# An Antibody Fv Against a MarR-Family Regulator from Paenibacillus

The target is a MarR family winged helix-turn-helix transcriptional regulator from an unclassified Paenibacillus.

Target sequence: MAKEMGQVFSSSVKTSCTKLEILCHIHSRTEMNQLELQTLLGVDAAAVTRHLRDLKEQQLIFSRKNENDKRNIIVALTPQGESELTELTRRKELFLDKMTRDFSDEELKVMTSFIARISSNLK

Starting antibody, heavy chain then light chain, each numbered sequentially: VH: EVQLQQSGAELVRAGSSVKMSCKASGYDFTNHNMNWVKQRPGQGLEWIGYIFPKNDYTKYNEKFKGKTTLTVDKSSSTAYMQLRSLTSEDSAVYFCARDAVTAESIFLAYWGQGTTLTVSS VL: DIQMTQTTSSLSASLGDRVTISCRASQDASYPYNWYQQKPDGTVSLLIYYTDSLASGVPSRFSGSGSGTDYSLTISNLEQEDIATYFCQQFHGNTFTFGGGTKLEIK

Folding the sequences together gives this model.
Amino acid sequence: MAKEMGQVFSSSVKTSCTKLEILCHIHSRTEMNQLELQTLLGVDAAAVTRHLRDLKEQQLIFSRKNENDKRNIIVALTPQGESELTELTRRKELFLDKMTRDFSDEELKVMTSFIARISSNLK
Amino acid sequence: EVQLQQSGAELVRAGSSVKMSCKASGYDFTNHNMNWVKQRPGQGLEWIGYIFPKNDYTKYNEKFKGKTTLTVDKSSSTAYMQLRSLTSEDSAVYFCARDAVTAESIFLAYWGQGTTLTVSS
Amino acid sequence: DIQMTQTTSSLSASLGDRVTISCRASQDASYPYNWYQQKPDGTVSLLIYYTDSLASGVPSRFSGSGSGTDYSLTISNLEQEDIATYFCQQFHGNTFTFGGGTKLEIK
């Protein structure tokens, strides 16, 4: 289910959940170093590097080296990345609306509590 | 070939408004930001803002908020800049410019020829 | 808010000279510079991006260098067509900031 939801998200929104999260984090901070991004996302360095490479190929972000620390890669949104983030966020909202269609508020609260309990049991 | 063709020189009175155009060709107009730059006589370049034609997203230099409105017409691949409440400080050449992005850099790769605005008292 | 300073507003040099134009940011290290050329007819074009990368079609006599807050543009063998005004520029916070320009003239 989670893999199928991720695939539908990507086809509907035209980016992955993780890539959109990366864009939002960078936007809120103007720029970020790559190591900060790894910590915030809780994913390994290889996964972050792949996502950043894909976002650079789409011209949504760019990077530079910090001259005071050559290992410190700084990433920032491009003008295109900032411009497209509004549309990507709109598509995400539409996906979430579609996913939760025909659920009542009470059903969503119960589902959230079940997921939280499952998550707690796995700790 | 990317080309940006700007509208002709304007002579307008103080207090009025003006709208100038930048017609783009040679690329997908909807997928690139269009930037605008001001240059007063004998002075340097000053970035005004950009518009993204796909969704009309705009970003302005704070100095130009309230003075400037950026719009596009996607069907004609044309960007517009409107200046309101004109004063002599608005007399300048105005350029449109399309940005370009590499993995490590952002720059204004393609420039229009400029539109000269003269504001008379 | 970044300010970019080109302390030399006008420069005169002879054909064949080596010319250097300087640019300094008021603060911030680590942001690469771009350089633009404005010909006397008003035409503006990209010359250098990312400190030292030549734009397409730019002659190899142009070069850029620098680090931190201090950057420069060098023309190694000045030619008549290099009569122009040169602007440095940084991109930060999704904004473009330009230096004041340096006008280059031939003696």

Every structure here, and every effect on binding, comes from a computed interface score and not from an experiment.

## Light-chain CDR-L3, position 94

The first mutation was light-chain Asn94Gln, in CDR-L3. The starting design had no reliably placed complex, so no contact could be assigned to the old asparagine. The new design ranked far better and became the template. In its model, light-chain Gln94 hydrogen-bonded to the backbone of target Leu77 and packed against target Glu82. Glutamine carries the same amide as asparagine on a longer side chain, and that extra reach may be what helped.

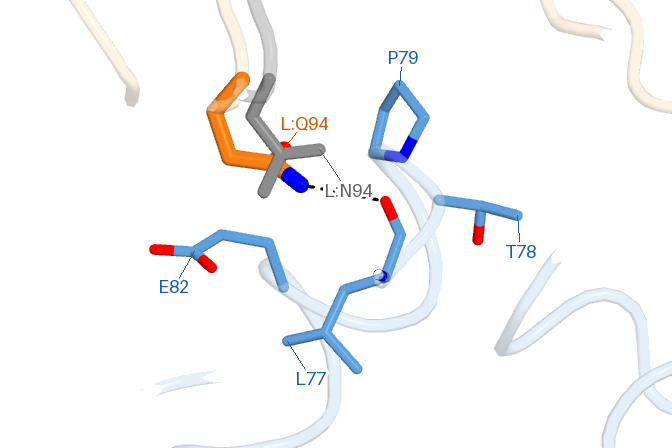
Light-chain Asn94Gln near target Leu77, Thr78, Pro79 and Glu82, with the old side chain in gray, the new one in orange and the target's residues in blue. Only one of the repeated predictions is pictured each time, with dashes for its possible hydrogen bonds; the description keeps to bonds found in a majority of the models.

## Heavy-chain CDR-H3, facing Phe62, Thr78 and Pro79

Next came heavy-chain Ile106Leu. In the template, Ile106 sat in CDR-H3 and packed against target Phe62, Thr78 and Pro79. The leucine design ranked far worse, and the template stayed. The model no longer gave a trustworthy placement, so there were no new contacts to read. Both residues are greasy and equal in size, so polarity cannot be the reason, and the contacts offer no other.

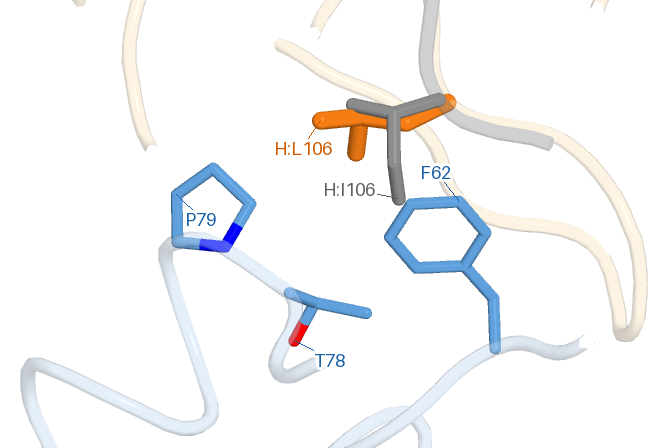
Heavy-chain Ile106Leu near target Phe62, Thr78 and Pro79.

The same position was then changed to glutamine, heavy-chain Ile106Gln, with the same three target neighbors at stake. This mutation was predicted to diminish binding sharply, and the template was kept. Again the complex could not be placed with confidence. Glutamine is polar, which probably suits a site lined by Phe62 and Pro79 poorly.

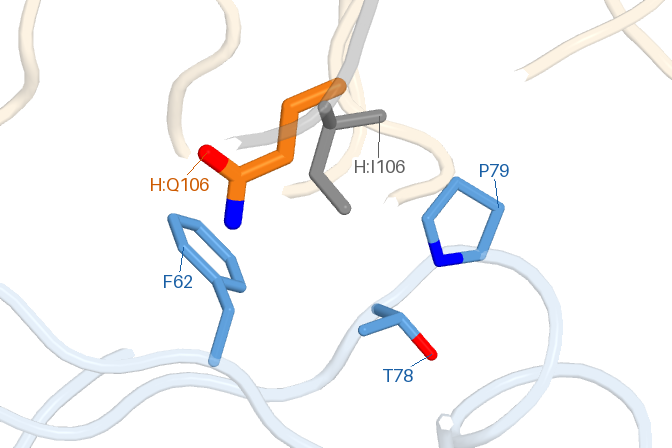
Heavy-chain Ile106Gln, laid onto the template's pose, near target Phe62, Thr78 and Pro79.

A four-part design followed: heavy-chain Asn33Glu/Thr102Pro/Ile106Val with light-chain Phe91Pro. In the template, heavy-chain Asn33 (CDR-H1) packed on target Pro79 and hydrogen-bonded to target Ser83. Heavy-chain Thr102 only grazed target Phe62, while Ile106 made the contacts already described. Light-chain Phe91 (CDR-L3) packed on target Phe62 and Pro79. The combination ranked far worse and was dropped. With no dependable pose, the blame cannot be divided among the four, though losing the aromatic ring of Phe91 may have contributed.

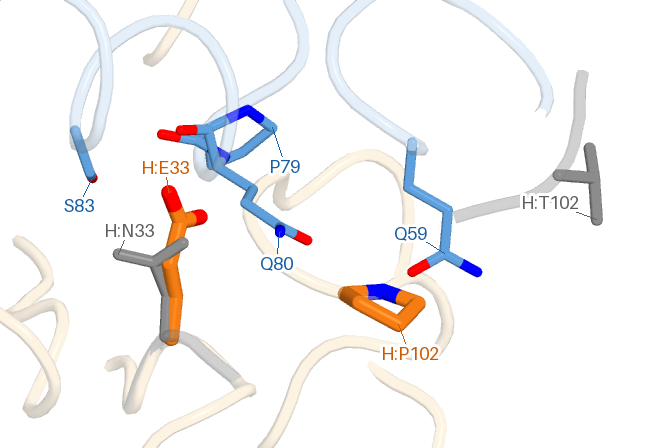
Heavy-chain Asn33Glu and Thr102Pro, laid onto the template's pose, near target Gln59, Pro79, Gln80 and Ser83.

## Light-chain CDR-L3, positions 94 and 96

Light-chain Gln94His returned to the residue that hydrogen-bonded to the backbone of target Leu77 and packed on target Glu82. Histidine was predicted to diminish binding by a wide margin, so Gln94 stayed in the template. No confident arrangement emerged to show what the histidine did. Its ring is more rigid than glutamine's flexible amide chain, and it may not have been able to stand in for it.

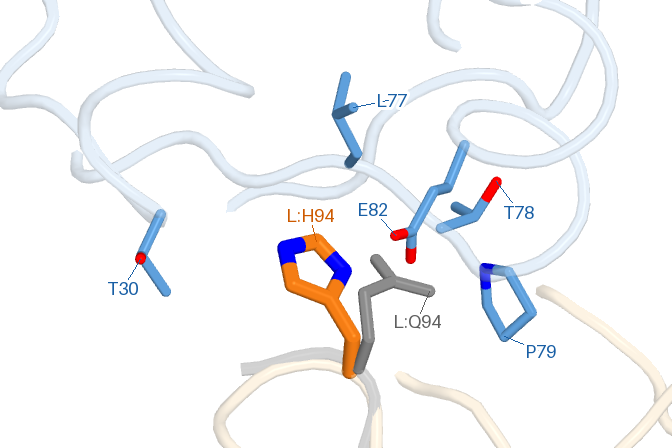
Light-chain Gln94His near target Thr30, Leu77, Thr78, Pro79 and Glu82.

Two residues along the same loop, light-chain Phe96 packed on target Pro79. The mutation was Phe96Ile. This design also ranked far worse, leaving the template unchanged, and its pose was too uncertain to interpret. Isoleucine is still hydrophobic but is smaller and has no aromatic ring, so the flat face that phenylalanine offers a proline was probably missed.

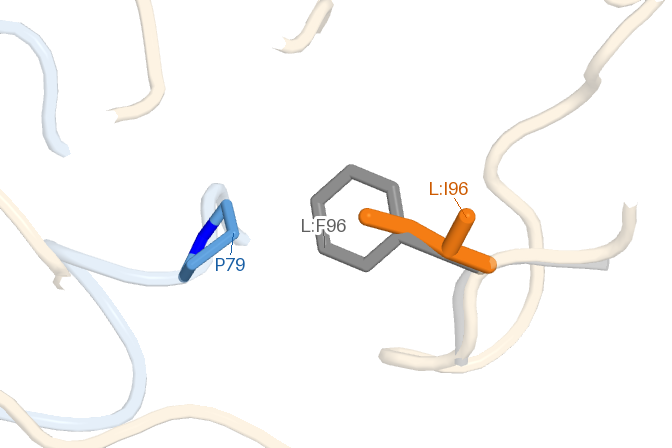
Light-chain Phe96Ile near target Pro79.

## Heavy-chain CDR-H3, positions 105 and 106

Heavy-chain Ser105His changed a small CDR-H3 residue that brushed against target Phe62. The design ranked worse, though not drastically so, and was not carried forward. His105 held no lasting contact with the target. A bulkier side chain may simply have fitted less well here.

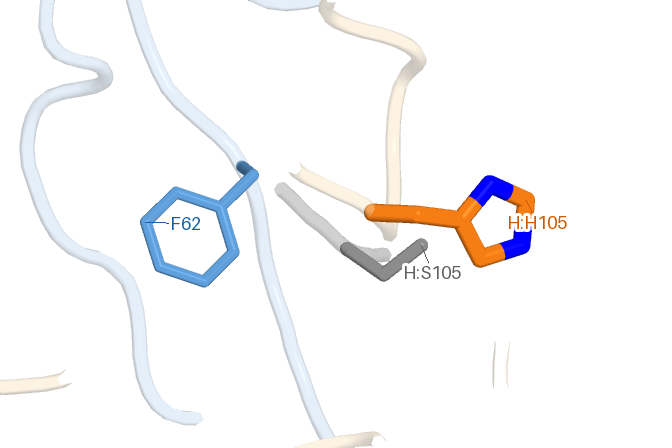
Heavy-chain Ser105His near target Phe62.

Heavy-chain Ile106Val, seen earlier only as one of four mutations, was then made alone. The template's Ile106 still packed on target Phe62, Thr78 and Pro79. On its own, valine was predicted to boost binding, and it entered the template. Val106 kept Phe62 and Pro79 but gave up Thr78. Elsewhere, heavy-chain Asp99 now packed on Pro79 and light-chain Gln94 on Leu77. Valine is a slightly smaller hydrophobic residue, which may have let the neighboring side chains settle closer.

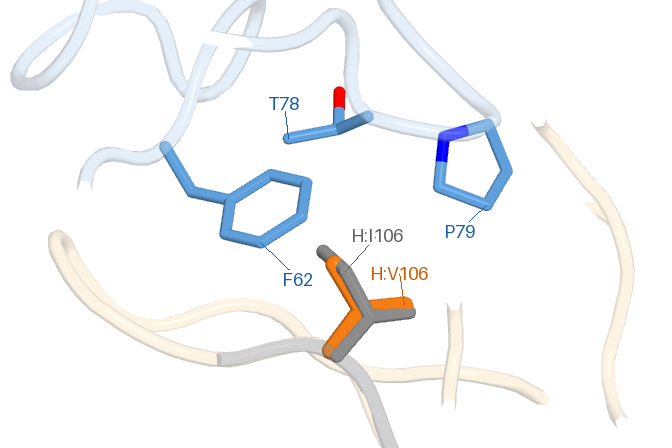
Heavy-chain Ile106Val near target Phe62, Thr78 and Pro79.

## Heavy-chain CDR-H2 and light-chain CDR-L1

In CDR-H2, heavy-chain Tyr50 packed on target Pro79, and the mutation was Tyr50Glu. It ranked far worse, so the tyrosine remained, and no credible pose was left to examine. The likely reason is that a charged side chain replaced an aromatic one against a proline, with the target's own acidic Glu82 close by.

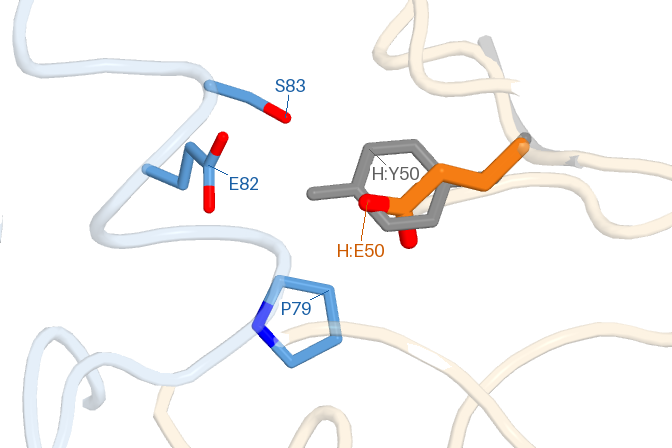
Heavy-chain Tyr50Glu, laid onto the template's pose, near target Pro79, Glu82 and Ser83.

Light-chain Pro32Asn/Thr95Val paired a CDR-L1 mutation with one in CDR-L3. Neither old residue had a steady contact with the target. The pair ranked better, and both mutations joined the template. Asn32 now skimmed target Phe62, while Val95 still touched nothing consistently. The larger changes were nearby: light-chain Ser30 hydrogen-bonded to target Arg64 and to the backbone of Lys65, and Gln94 to the backbone of Thr78. Light-chain Tyr31 lost its packing on Arg64, and Gln94 its packing on Leu77. The added hydrogen bonds may explain the gain, but it cannot be assigned to either mutation.

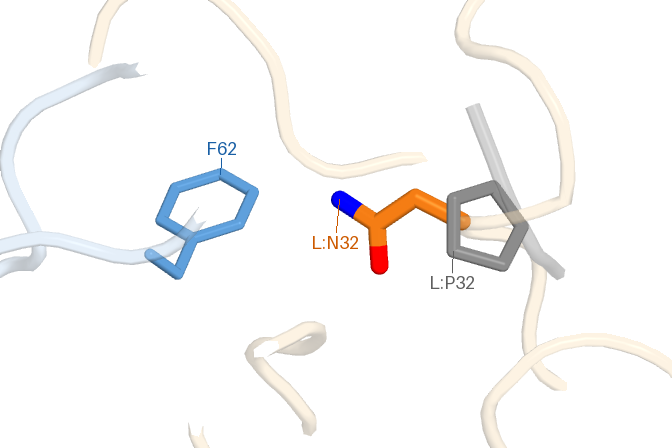
Light-chain Pro32Asn near target Phe62.

## Heavy-chain CDR-H3, positions 99 and 103

Heavy-chain Asp99Arg changed a CDR-H3 residue that packed on target Pro79. Binding was predicted to diminish severely, and Asp99 was retained. The model gave no confident position for the complex. Arginine is much longer than aspartate and carries the opposite charge. Either difference could be responsible.

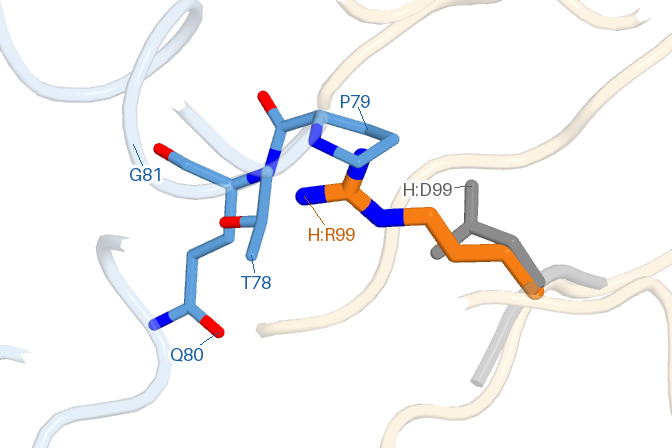
Heavy-chain Asp99Arg, laid onto the template's pose, near target Thr78, Pro79, Gln80 and Gly81.

Heavy-chain Ala103 met target Ser63 through a hydrogen bond between the two backbones. The mutation was Ala103Asp. It ranked about level with the template and was not adopted. The backbone pairing survived, and Asp103 also packed on target Lys56. Opposite charges there looked favorable on paper, yet the prediction showed no net benefit.

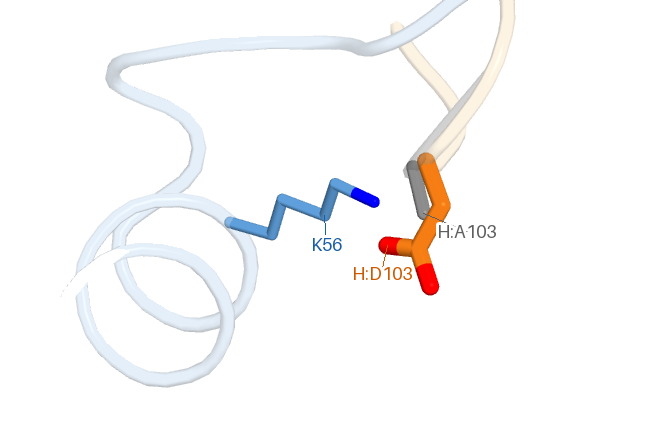
Heavy-chain Ala103Asp near target Lys56.

Position 99 came up again as heavy-chain Asp99Met, with the same packing on target Pro79 in the template. This design ranked far worse and was set aside. Met99 did keep its contact with Pro79, and light-chain Gln94 gained a hydrogen bond to target Glu82. Three polar contacts vanished, however: heavy-chain Asn33 with the backbone of Gln80, heavy-chain Lys59 with Glu82 (a salt bridge), and light-chain Ser30 with the backbone of Lys65. Those losses may outweigh what methionine preserved.

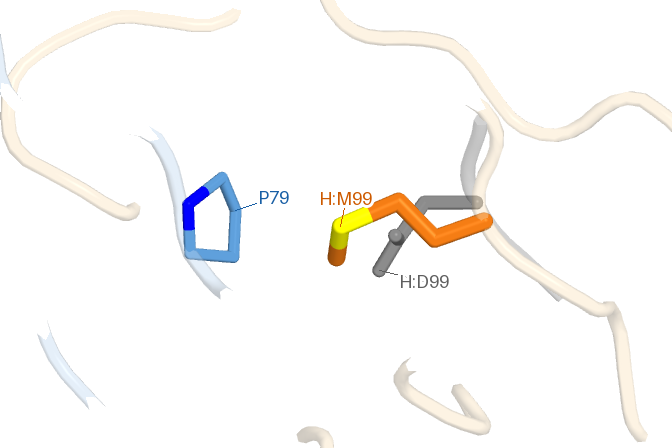
Heavy-chain Asp99Met near target Pro79.

## Both chains, from Pro79 to Glu31

The next design joined heavy-chain Asn33Val/Asp99Leu with light-chain Ser30Lys/Tyr33Val. In the template, heavy-chain Asn33 packed on target Pro79 and hydrogen-bonded to Ser83 and to the backbone of Gln80, and Asp99 packed on Pro79. Light-chain Ser30 packed on Arg64 and hydrogen-bonded to it and to the backbone of Lys65. Light-chain Tyr33 had no steady contact.

The combination was predicted to boost binding, and all four mutations were carried forward. Val33 packed on Pro79 and Gln80, and Leu99 on Pro79. Light-chain Lys30 formed a salt bridge with target Glu31 and packed on Arg64 and Ile74, while Val33 of the light chain stayed without steady contact. Heavy-chain Asn55 gained a hydrogen bond to Ser83, heavy-chain Tyr57 packed on Thr86, and light-chain Ser67 hydrogen-bonded to Glu67. In exchange, heavy-chain Phe52 and Lys54 let go of Glu84, and Tyr57 lost its hydrogen bond to Glu82. Greasier contacts at Pro79 and the new salt bridge are plausible sources of the gain, but the four were never separated.

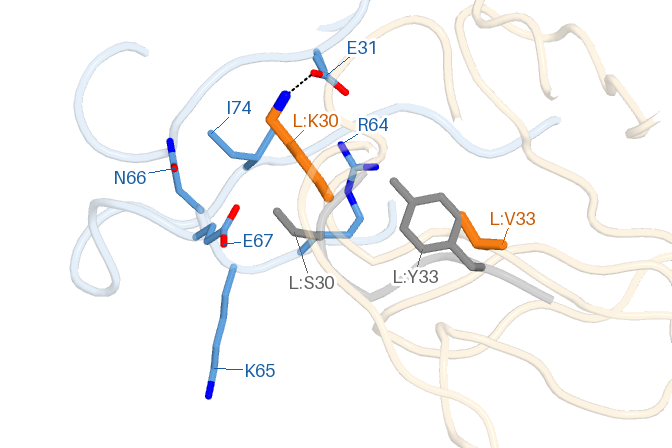
Light-chain Ser30Lys and Tyr33Val near target Glu31, Arg64, Lys65, Asn66, Glu67 and Ile74.

Heavy-chain Val106Tyr then altered the CDR-H3 valine, which by now packed on target Phe62 and Thr78. The tyrosine design ranked worse, and Val106 stayed. Tyr106 actually touched more, adding Pro79, and heavy-chain Tyr50, Phe52 and Lys54 gained contacts with Glu82 or Glu84. Yet the hydrogen bonds from heavy-chain Asn55 to Ser83 and from light-chain Ser67 to Glu67 disappeared, as did the packing of light-chain Lys30 on Ile74. Tyrosine's bulk may have disturbed those more distant contacts.

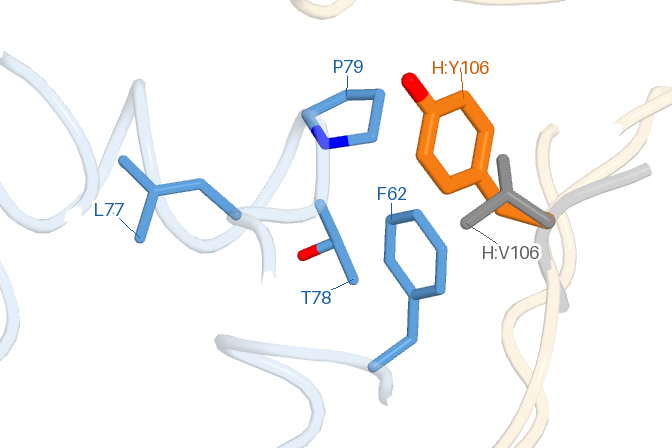
Heavy-chain Val106Tyr near target Phe62, Leu77, Thr78 and Pro79.

Another four-part design combined heavy-chain Tyr50Ser/Tyr57Leu/Ser105Gly with light-chain Phe91Glu. In the template, Tyr50 packed on target Pro79, Tyr57 on Glu82, Ser83 and Thr86, and light-chain Phe91 on Phe62 and Pro79. Ser105 merely grazed Phe62. The set ranked far worse and was rejected. Ser50 lost steady contact, Leu57 kept only Ser83 and Thr86, Gly105 still grazed Phe62, and Glu91 was reduced to glancing touches on Phe62, Arg64 and Leu77. Heavy-chain Phe52 and Lys54 did pick up Glu84, but two light-chain contacts were lost, Ser67 with Glu67 and His92 with Glu31. Removing three aromatic side chains at once probably hurt, though no single one can be blamed.

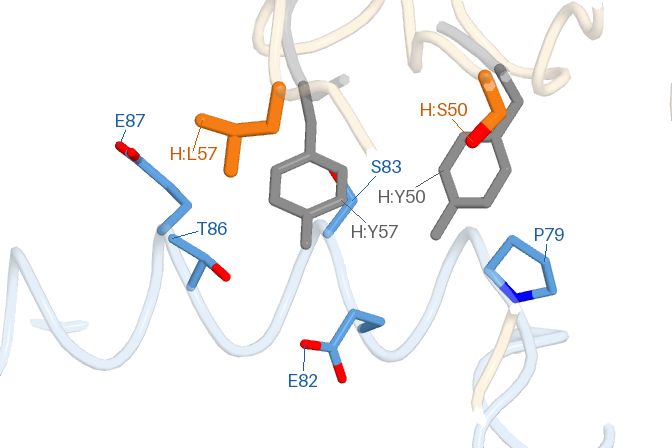
Heavy-chain Tyr57Leu and Tyr50Ser near target Pro79, Glu82, Ser83, Thr86 and Glu87.

## The overall best

The best design was the one that brought in heavy-chain Asn33Val/Asp99Leu and light-chain Ser30Lys/Tyr33Val, on top of light-chain Asn94Gln, heavy-chain Ile106Val and light-chain Pro32Asn/Thr95Val. It ranked far better than the starting antibody, with a confidently predicted interface.

Final sequence: VH: EVQLQQSGAELVRAGSSVKMSCKASGYDFTNHVMNWVKQRPGQGLEWIGYIFPKNDYTKYNEKFKGKTTLTVDKSSSTAYMQLRSLTSEDSAVYFCARLAVTAESVFLAYWGQGTTLTVSS VL: DIQMTQTTSSLSASLGDRVTISCRASQDAKYNVNWYQQKPDGTVSLLIYYTDSLASGVPSRFSGSGSGTDYSLTISNLEQEDIATYFCQQFHGQVFTFGGGTKLEIK

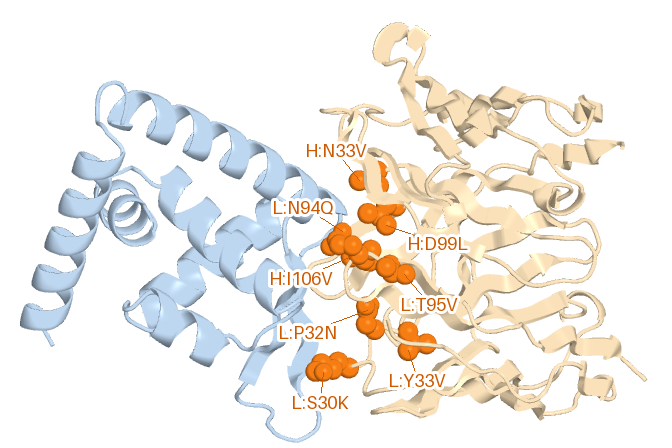
The whole final complex, with the target in pale blue, the binder in pale orange and the side chains that differ from the start as orange spheres.

## What this target wants from a binder

The predictions favor a hydrophobic, partly aromatic surface around target Pro79 and Phe62. Heavy-chain Tyr50 and light-chain Phe91 and Phe96 supplied the rings. Phe96 has the clearest support as an aromatic, since even isoleucine failed there. Glutamate failed at position 50, while Phe91 was only ever replaced alongside other mutations.

Heavy-chain position 106 favored a compact valine: isoleucine worked less well, and leucine, glutamine and tyrosine all lost to the template of their time. At heavy-chain position 99, leucine appeared in the best design but only in company, whereas arginine and methionine each failed alone. Long side chains are therefore best avoided there.

Light-chain position 94 favored glutamine, whose side chain can hydrogen-bond to the target's backbone near Leu77; asparagine and histidine both ranked far behind. Light-chain Lys30 is a reasonable partner for target Glu31, though its own share of the gain is unproven. Heavy-chain position 103 looked tolerant, as its contact with Ser63 runs through the backbone.

The predictions caution most against putting negative charge or bulk into the packed center, and against counting contacts as if more were always better.